# Mutations in an antibody Fv directed at a HAMP domain-containing protein

A helical tryptophan, with acidic and tyrosine residues nearby, distinguishes the site examined here. The target is a HAMP domain-containing protein from Simiduia, possibly a single domain of it, and the binder is an antibody Fv. All structures are models, and every effect on binding is calculated rather than measured.

Target sequence: MTHICISDAIEILEELVACLDDAYWEAGTIEDKDRFYNLIYAINRELSELSKLSVQDHNLAYERISLEFTQAKDRLNALKNSVDTQVLRSRTAQHLADCLVSMQQMLG

Starting Fv: VH: QVQLVESGGGLVKPGGSLRLSCAASGFTFSKYRMTWIRQAPGQGLEWVSYIDRRSDDAYYADSVKGRFTISRDNAKNSLFLQMNSLRVEDTAVYYCARIDYLGAMEVWGQGTTVTVSS VL: DIQMTQSPSSLSASVGDRVTITCRASQSVGYSLNWYQQKPGKAPKLLIYAIYNLQSGVPSRFSGSGSGTDFTLTISSLQPEDFATYYCQQHDSSNRWTFGQGTRLEIK

In silico complex, binder last:
């Protein structure tokens, strides 16, 4: 059983959005930019749901809330295998890959 | 309160230089890409320049490329636009804006006026 | 460069009217299509981002639609405070921004 709390999940998801945003800006095609936007949107839906919770509840165990994030999970996991081909800078690709690993570990 | 405040506008002769500043407060400045947008009197909005979060990349409209330089100092929460070789057509209100998702600009300053005139 | 052409350039309408403003891009812009309102002497205000997402604090009478190259801003029931100039804006895969020329809305 994973003991990641809601505050940990928020931090991991916020960093993942930042990494995806960098990938969005460096994507060379509108198709890839739209792909990154759709992932950012899905994660922001989850963050929005978490922001509705009381701060006192942030020590509780994290569980996914939103349908959009649940449906995006497989696309996010699959993205790890193709990051180097979709972004211009190796620094951005590495940061995104690291963020995706952190998310995968959080979700178990 | 999230805020952007521009300064450094004024009257300058053609061929002259000005440096605009934009002071940011109420948000983590280093997390956001920043841009300058200008609006000539009675005209629409025109994008001028953009800078990434770490100053690695800067982009310029063709009309200002080679003459204007965007920069930022994240320790001072400040954005700058160095304007050289100014022309009459550079006369405008200059806004700084925070770039949010998908290139949208949620936060704008009030603008600073640049007038280029003999 | 991508051109953004707004129609109409200006219009007059009465309180309660449905108003439609269109924006046409010279090539596809994906999701990166945003709408701004600007009142005289003021900075622009973001209304809608990513074609159809209403910015926080914007009244629900505003809506956006479209895809590809053709986009629409609709005000379902015009209010006196909606007197302003409206701009569409895109950012493309070369990280350049283009605004439409603006649509000036006057209330009769």
């Amino acid at each position: 059983m994973t003991h990641i709390c809601i505050s940990d999940a928020i931090e991991i998801l916020e960093e993942l959005v930042a990494c995806l945003d960098d990938a969005y800006w460096e994507a060379g095609t509108i198709e890839d930019k739209d792909r990154f936007y759709n992932l950012i949107y899905a994660i922001n839906r989850e963050l929005s749901e978490l922001s509705k919770l009381s701060v006192q509840d942030h020590n509780l165990a994290y569980e996914r809330i939103s349908l959009e994030f649940t449906q995006a999970k497989d696309r996010l996991n699959a993205l790890k295998n193709s990051v180097d081909t979709q972004v211009l800078r190796s620094r951005t690709a590495q940061h995104l890959a690291d963020c995706l690993v952190s998310m995968q570990q959080m979700l178990g | 309160q999230v805020q952007l405040v521009e300064s450094g506008g004024g009257l300058v002769k053609p061929g002259g230089s000005l440096r605009l500043s934009c002071a940011a407060s109420g948000f983590t400045f280093s997390k956001y890409r920043m841009t300058w947008i200008r609006q000539a009197p009675g005209q629409g909005l025109e994008w001028v320049s953009y800078i990434d979060r770490r100053s690695d990349d800067a982009y310029y409209a063709d009309s200002v490329k080679g003459r204007f330089t965007i920069s930022r100092d994240n320790a001072k929460n400040s954005l700058f636009l160095q304007m050289n070789s100014l022309r009459v057509e550079d006369t405008a209100v200059y806004y700084c804006a925070r770039i949010d998702y998908l290139g949208a600009m949620e936060v704008w300053g009030q603008g600073t006026t640049v007038t280029v005139s003999s | 460069d991508i051109q953004m052409t707004q129609s109409p350039s200006s219009l007059s309408a009465s309180v309660g009217d449905r108003v439609t403003i269109t924006c046409r891009a010279s090539q596809s812009v994906g999701y990166s299509l945003n709408w701004y309102q600007q009142k005289p002497g003021k900075a622009p205000k973001l209304l809608i981002y990513a074609i159809y997402n209403l910015q926080s604090g914007v009244p629900s009478r505003f809506s956006g639609s479209g895809s590809g190259t053709d986009f629409t801003l609709t005000i379902s029931s015009l209010q006196p405070e909606d007197f302003a100039t409206y701009y569409c804006q895109q950012h493309d895969s070369s990280n350049r921004w283009t605004f439409g020329q603006g649509t000036r809305l006057e209330i009769k």

Numbering is sequential along each chain. Binder residues are marked HC (heavy chain) or LC (light chain), and unmarked residues belong to the target.

In the starting model, Trp25 is surrounded by HC Arg33, HC Tyr50, HC Ile99, LC His91, LC Asn95 and LC Trp97. Each variant is compared with the template, the best design up to that point, which is initially the starting Fv.

## HC Gly103→Trp and LC Trp97→Leu

Combining HC Gly103→Trp in CDR-H3 with LC Trp97→Leu in CDR-L3 reduces predicted binding. In the template, the glycine grazes Trp25 and the LC tryptophan rests against it. The variant cannot be placed reliably, so crowding from the new ring and loss of the old one remain equally possible causes.

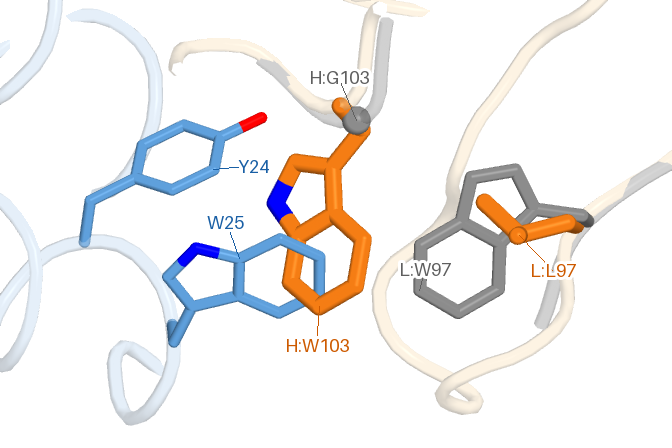
HC Gly103→Trp and LC Trp97→Leu overlaid on the earlier pose near Tyr24 and Trp25, with old side chains gray, new ones orange and target residues blue. In every panel, a dashed line is a polar contact in that particular model; some don't hold up in repeat predictions, and the text doesn't count them.

## LC Ser28→Glu

LC Ser28→Glu, in CDR-L1, is predicted to be neutral. Both side chains only brush Ile30, and the added carboxylate finds no partner. Elsewhere, HC Asp56 loses its salt bridge with Arg89 at no evident cost.

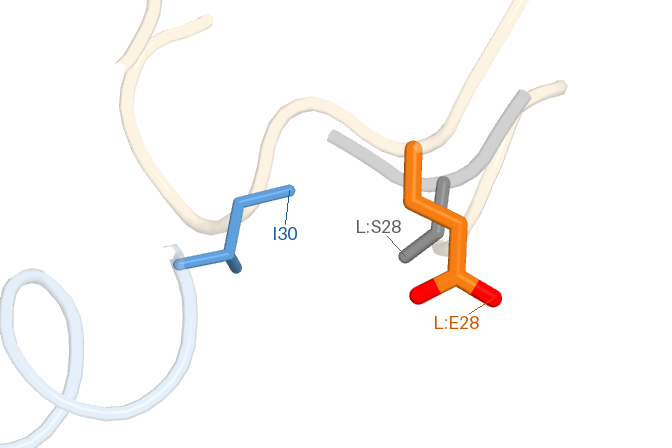
LC Ser28→Glu beside Ile30.

## HC Arg54→Tyr

With HC Arg54→Tyr in CDR-H2, predicted binding is unchanged. The arginine sits near the like charge of Arg91, whereas tyrosine lies against that residue. Removing a repulsion might be expected to help, but this one is apparently mild.

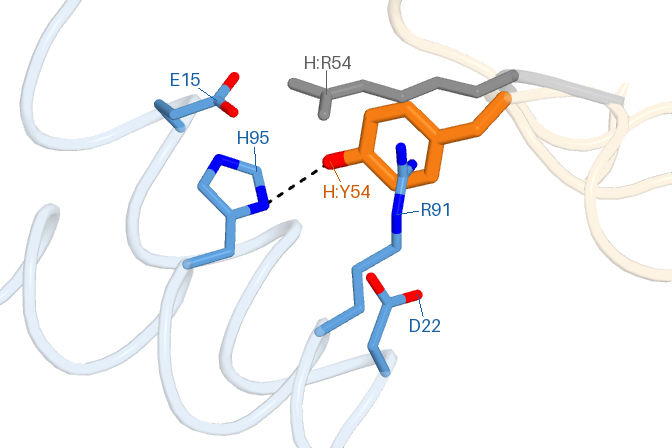
HC Arg54→Tyr near Asp22 and Arg91, with the old binder overlaid on the new pose.

## HC Arg33→His and HC Tyr101→Pro

The variant carrying HC Arg33→His (CDR-H1) and HC Tyr101→Pro (CDR-H3) is expected to be a weaker binder. Arginine forms salt bridges with Asp21 and Asp22 and leans on Trp25; the shorter, largely uncharged histidine offers only a hydrogen bond to Asp22. Proline keeps the tyrosine's contact with Val17 but exchanges Ile40 for Asp21. Either mutation could be responsible.

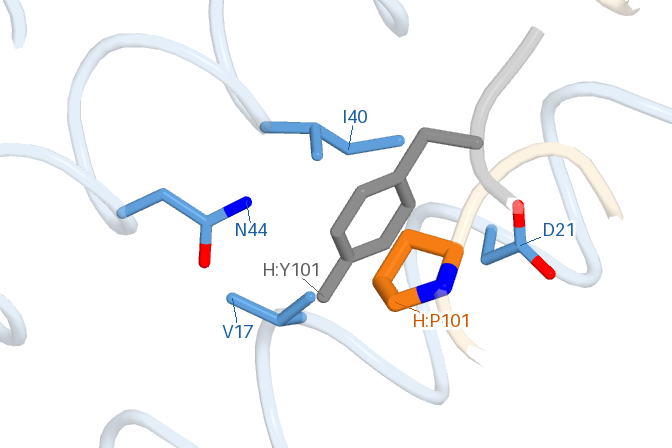
HC Tyr101→Pro among Val17, Asp21, Ile40 and Asn44.

## HC Leu102→Phe

Predicted affinity is essentially the same after HC Leu102→Phe in CDR-H3. Phenylalanine retains the leucine's contacts with Tyr24 and Tyr37 and also reaches Ile40. The extra hydrophobic surface fits but brings no net gain.

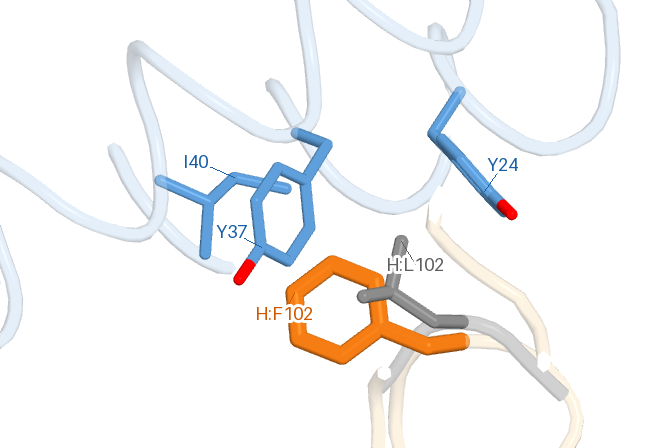
HC Leu102→Phe with Tyr24, Tyr37 and Ile40.

## LC His91→Trp

LC His91→Trp, in CDR-L3, leaves predicted binding unchanged. The larger ring still meets Tyr24 and Trp25 but gives up the histidine's hydrogen bond to Tyr24. A new backbone hydrogen bond between LC Ser32 and Tyr24 may compensate.

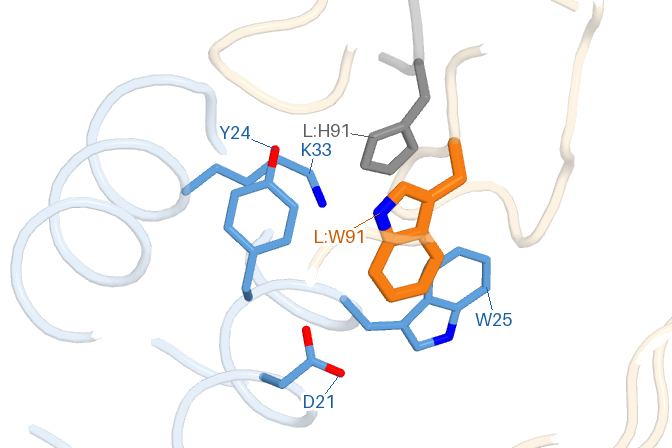
LC His91→Trp near Asp21, Tyr24, Trp25 and Lys33.

## LC Gly30→Ser

In CDR-L1, LC Gly30→Ser is predicted to be neutral. Glycine skims Ile30 and Asp34, while serine touches Lys33 and hydrogen-bonds to Asp34. A small polar side chain is thus accommodated, though its bond may merely replace one to water.

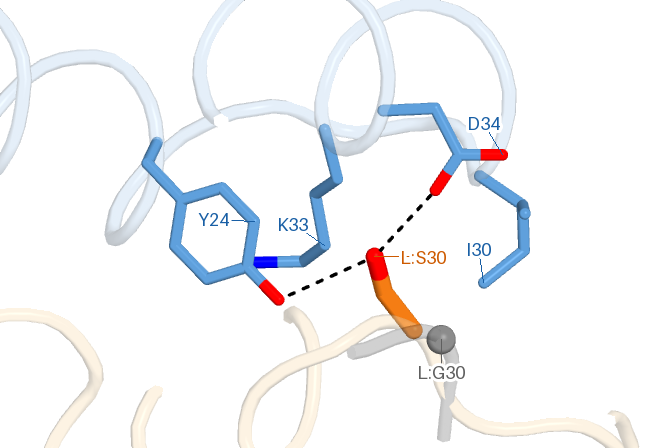
LC Gly30→Ser near Ile30, Lys33 and Asp34, with the old binder overlaid on the new pose.

## LC Ser32→Leu

Predicted binding is unaffected by LC Ser32→Leu, also in CDR-L1. Leucine turns a glancing approach to Tyr24 into side-chain packing, but this tyrosine already has hydrophobic neighbours and may gain little from another.

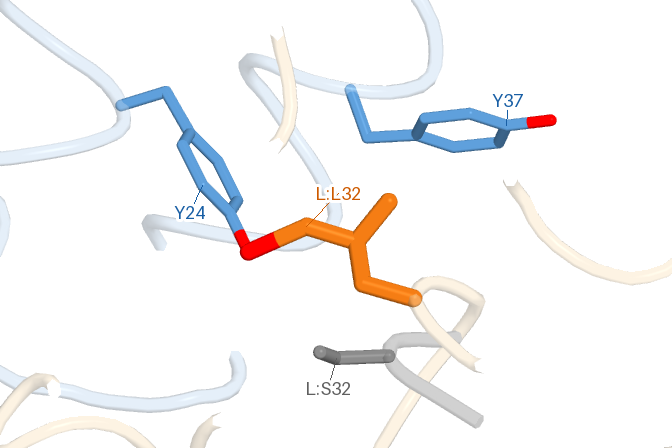
LC Ser32→Leu with Tyr24 and Tyr37.

## HC Ala58→Ile and LC Ser93→Ala

Predicted affinity is higher with HC Ala58→Ile (CDR-H2) and LC Ser93→Ala (CDR-L3), and this variant becomes the template. Neither residue at HC 58 touches the target consistently. At LC 93, alanine keeps the serine's contacts with Thr29 and Ile30, while HC Asp56 lets go of Arg89. The contacts do not explain the gain, and neither mutation can be credited alone.

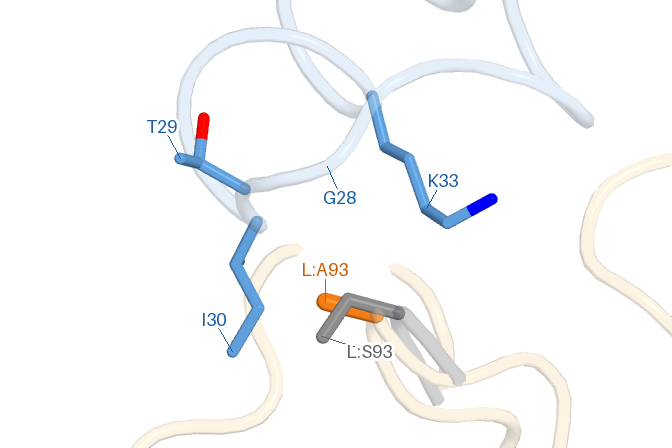
LC Ser93→Ala beside Gly28, Thr29, Ile30 and Lys33.

## LC Asn95→Asp

LC Asn95→Asp, in CDR-L3, is predicted to be strongly deleterious. Asparagine lies against Trp25 and hydrogen-bonds to its backbone and to Lys33. Aspartate makes no lasting contact, and the Fv shifts, losing hydrogen bonds to Tyr24 and Asp34. A carboxylate cannot donate a hydrogen bond and is costly to bury, which probably outweighs any attraction to the lysine.

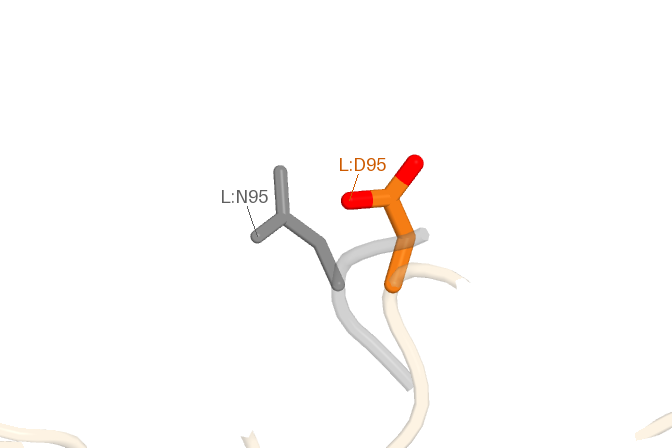
LC Asn95→Asp, with the old binder overlaid on the new pose and no target residue close enough to draw.

## HC Tyr101→Asp and HC Leu102→Tyr

Together, HC Tyr101→Asp and HC Leu102→Tyr in CDR-H3 lower predicted affinity. Aspartate hydrogen-bonds to Asn44, but it abandons the ring's contacts with Val17, Tyr37 and Ile40 and brings negative charge close to Asp21. The new tyrosine keeps Tyr37 and trades Tyr24 for Ile40. Charge repulsion and lost packing are plausible causes, although the mutations are not tested separately.

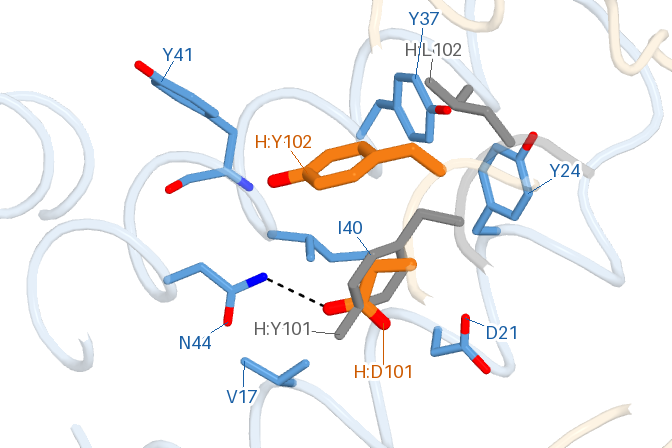
HC Tyr101→Asp and HC Leu102→Tyr with Val17, Asp21, Tyr24, Tyr37, Ile40 and Asn44.

## HC Arg33→Met

HC Arg33→Met, in CDR-H1, is expected to give a much weaker binder. No trustworthy arrangement of the complex emerges. Methionine is long and flexible like arginine but cannot form its salt bridges with Asp21 and Asp22. Consistent with the histidine variant, this suggests that the positive charge anchors the interface.

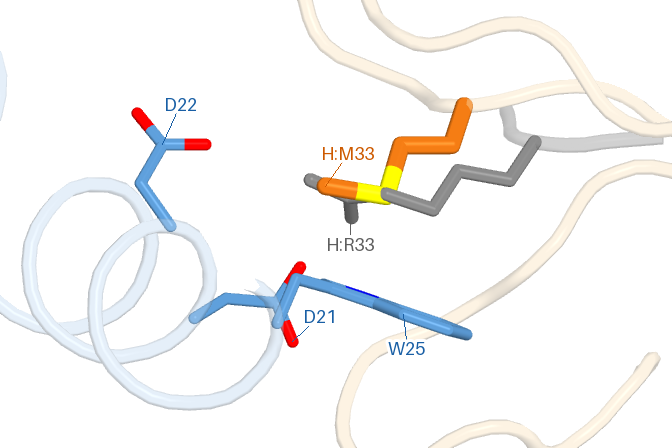
HC Arg33→Met with Asp21, Asp22 and Trp25.

## HC Leu102→Met

For HC Leu102→Met in CDR-H3, predicted binding is unchanged. Methionine contacts Tyr24 and Tyr37 as leucine does, and hydrogen bonds gained by LC Ser32 to Tyr24 and LC Asn53 to Tyr37 give no net advantage. As with phenylalanine, exchanging hydrophobic side chains here matters little.

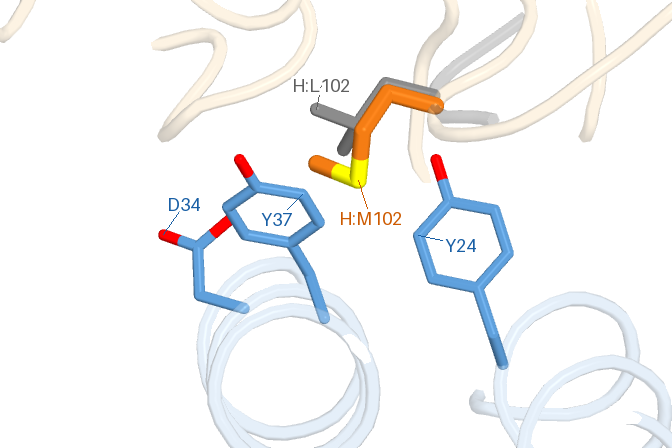
HC Leu102→Met near Tyr24, Asp34 and Tyr37.

## LC Gly30→Ile

Predicted binding is reduced by LC Gly30→Ile in CDR-L1. Isoleucine presses against Lys33 and the Fv moves, breaking the hydrogen bonds of LC Tyr31 to Asp34 and LC His91 to Tyr24. Since serine is tolerated, the likely problem is the bulk of a branched side chain.

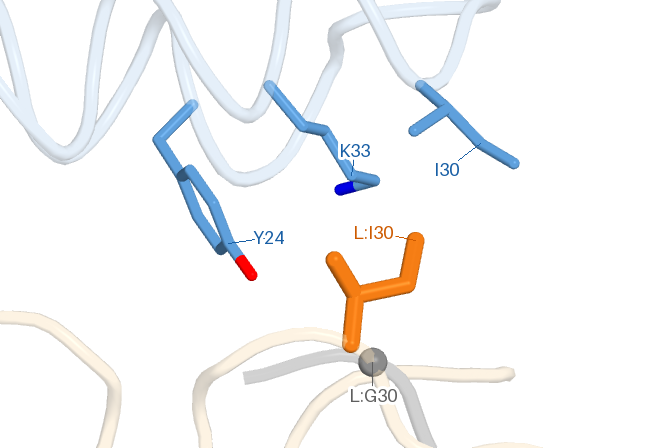
LC Gly30→Ile near Tyr24, Ile30 and Lys33, with the old binder overlaid on the new pose.

## HC Arg54→Lys and LC Gly30→Lys

With HC Arg54→Lys (CDR-H2) and LC Gly30→Lys (CDR-L1), predicted affinity is far lower. The modelled complex is too uncertain for contacts to be read. The first mutation preserves the charge near Arg91, while the second would put bulk and positive charge near Lys33. Earlier variants make LC 30 the likelier cause, but this pair cannot establish it.

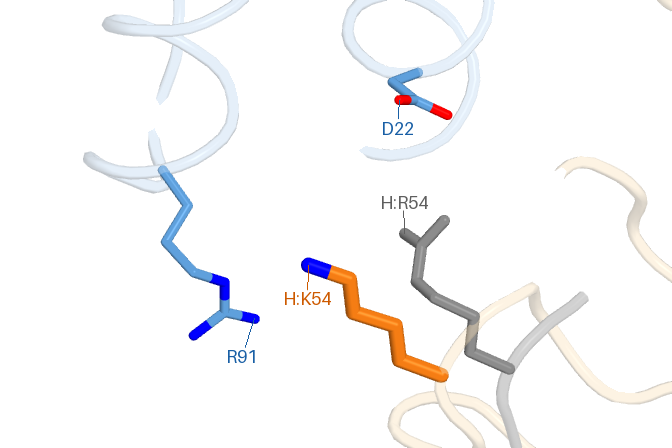
HC Arg54→Lys with Asp22 and Arg91.

## HC Asp100→Glu

HC Asp100→Glu, in CDR-H3, is predicted to be beneficial and is carried into the template. Neither acid makes persistent contact with the target, so the contacts offer no explanation. The longer side chain may influence the shape of the loop.

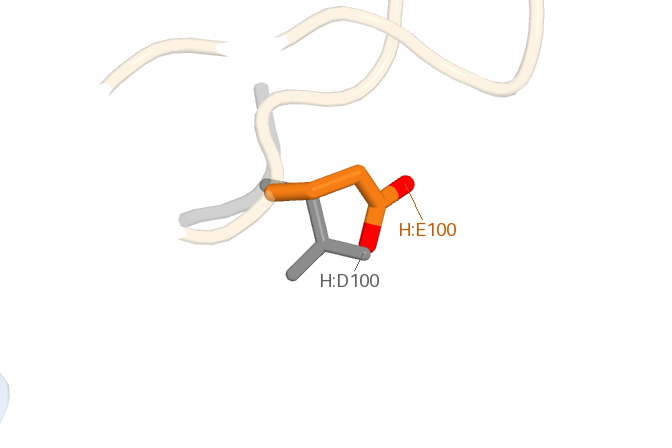
HC Asp100→Glu, with no target residue close enough to draw.

## HC Leu102→Gly

Predicted binding is improved by HC Leu102→Gly in CDR-H3, which joins the template. The leucine's packing against Tyr24 and Tyr37 gives way to a backbone hydrogen bond to Tyr24. LC Asn53 gains a hydrogen bond to Tyr41, while HC Tyr101 and LC Tyr31 leave Tyr37. Removing the side chain may let the loop settle against the helix in a way that leucine, phenylalanine, methionine and tyrosine do not.

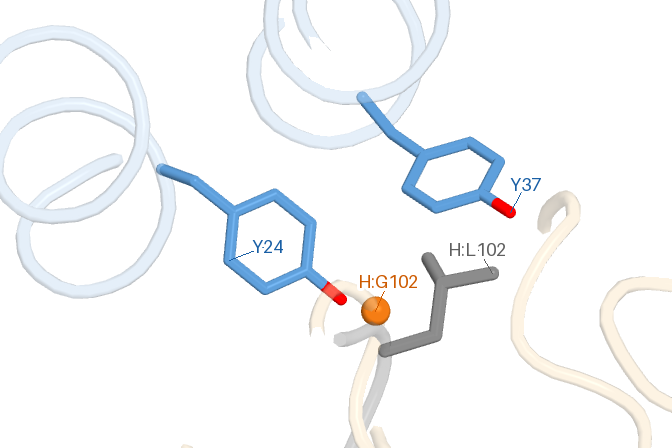
HC Leu102→Gly with Tyr24 and Tyr37.

## HC Ile99→Leu

HC Ile99→Leu, in CDR-H3, is predicted to be neutral, and the template keeps isoleucine. Leucine makes only marginal contact with Trp25, against which isoleucine is seated, so this particular contact seems to contribute little.

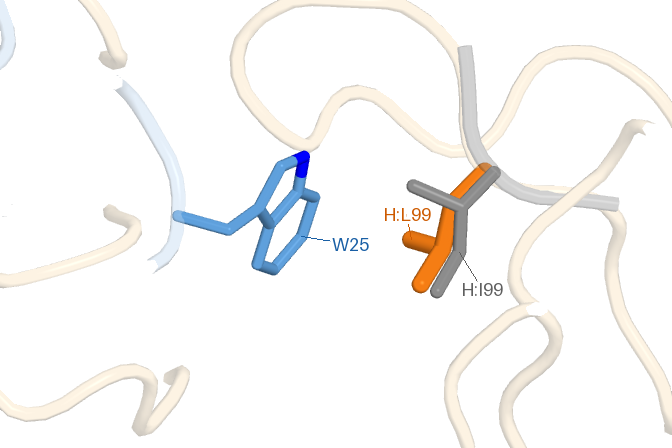
HC Ile99→Leu beside Trp25.

## The resulting design

The best design carries HC Ala58→Ile, HC Asp100→Glu, HC Leu102→Gly and LC Ser93→Ala. Its interface is modelled with confidence, and its predicted affinity is far higher than that of the starting Fv.

Final Fv: VH: QVQLVESGGGLVKPGGSLRLSCAASGFTFSKYRMTWIRQAPGQGLEWVSYIDRRSDDIYYADSVKGRFTISRDNAKNSLFLQMNSLRVEDTAVYYCARIEYGGAMEVWGQGTTVTVSS VL: DIQMTQSPSSLSASVGDRVTITCRASQSVGYSLNWYQQKPGKAPKLLIYAIYNLQSGVPSRFSGSGSGTDFTLTISSLQPEDFATYYCQQHDASNRWTFGQGTRLEIK

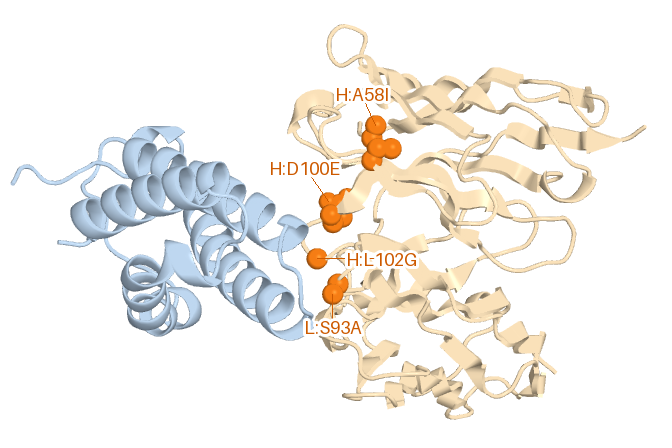
The final complex, with the target pale blue, the binder pale orange and side chains that differ from the start as orange spheres.

## What the target asks of a binder

The predictions favor enclosing Trp25 while satisfying the polar groups around it. The clearest preferences are for arginine at HC 33, pairing with Asp21 and Asp22, and a neutral amide at LC 95, bonding to the Trp25 backbone and Lys33. HC Tyr50, LC Trp97 and an aromatic residue at LC 91 line the same site, and HC Tyr101 covers Val17 and Ile40, although the individual contributions of the tyrosines and LC Trp97 are not isolated. HC Arg53 and HC Asp57 add untested salt bridges to Asp22 and Arg89.

Beside Tyr24, the models prefer glycine at HC 102, and LC 30 is best kept small. They also favor glutamate at HC 100 and the pairing of HC Ile58 with LC Ala93, for reasons the contacts do not reveal. The changes to avoid are removing the charge at HC 33, introducing a carboxylate at LC 95 or bulk at LC 30, and probably placing an acid near Asp21. Extra hydrophobic contact around Tyr24 and Tyr37 brings no predicted gain.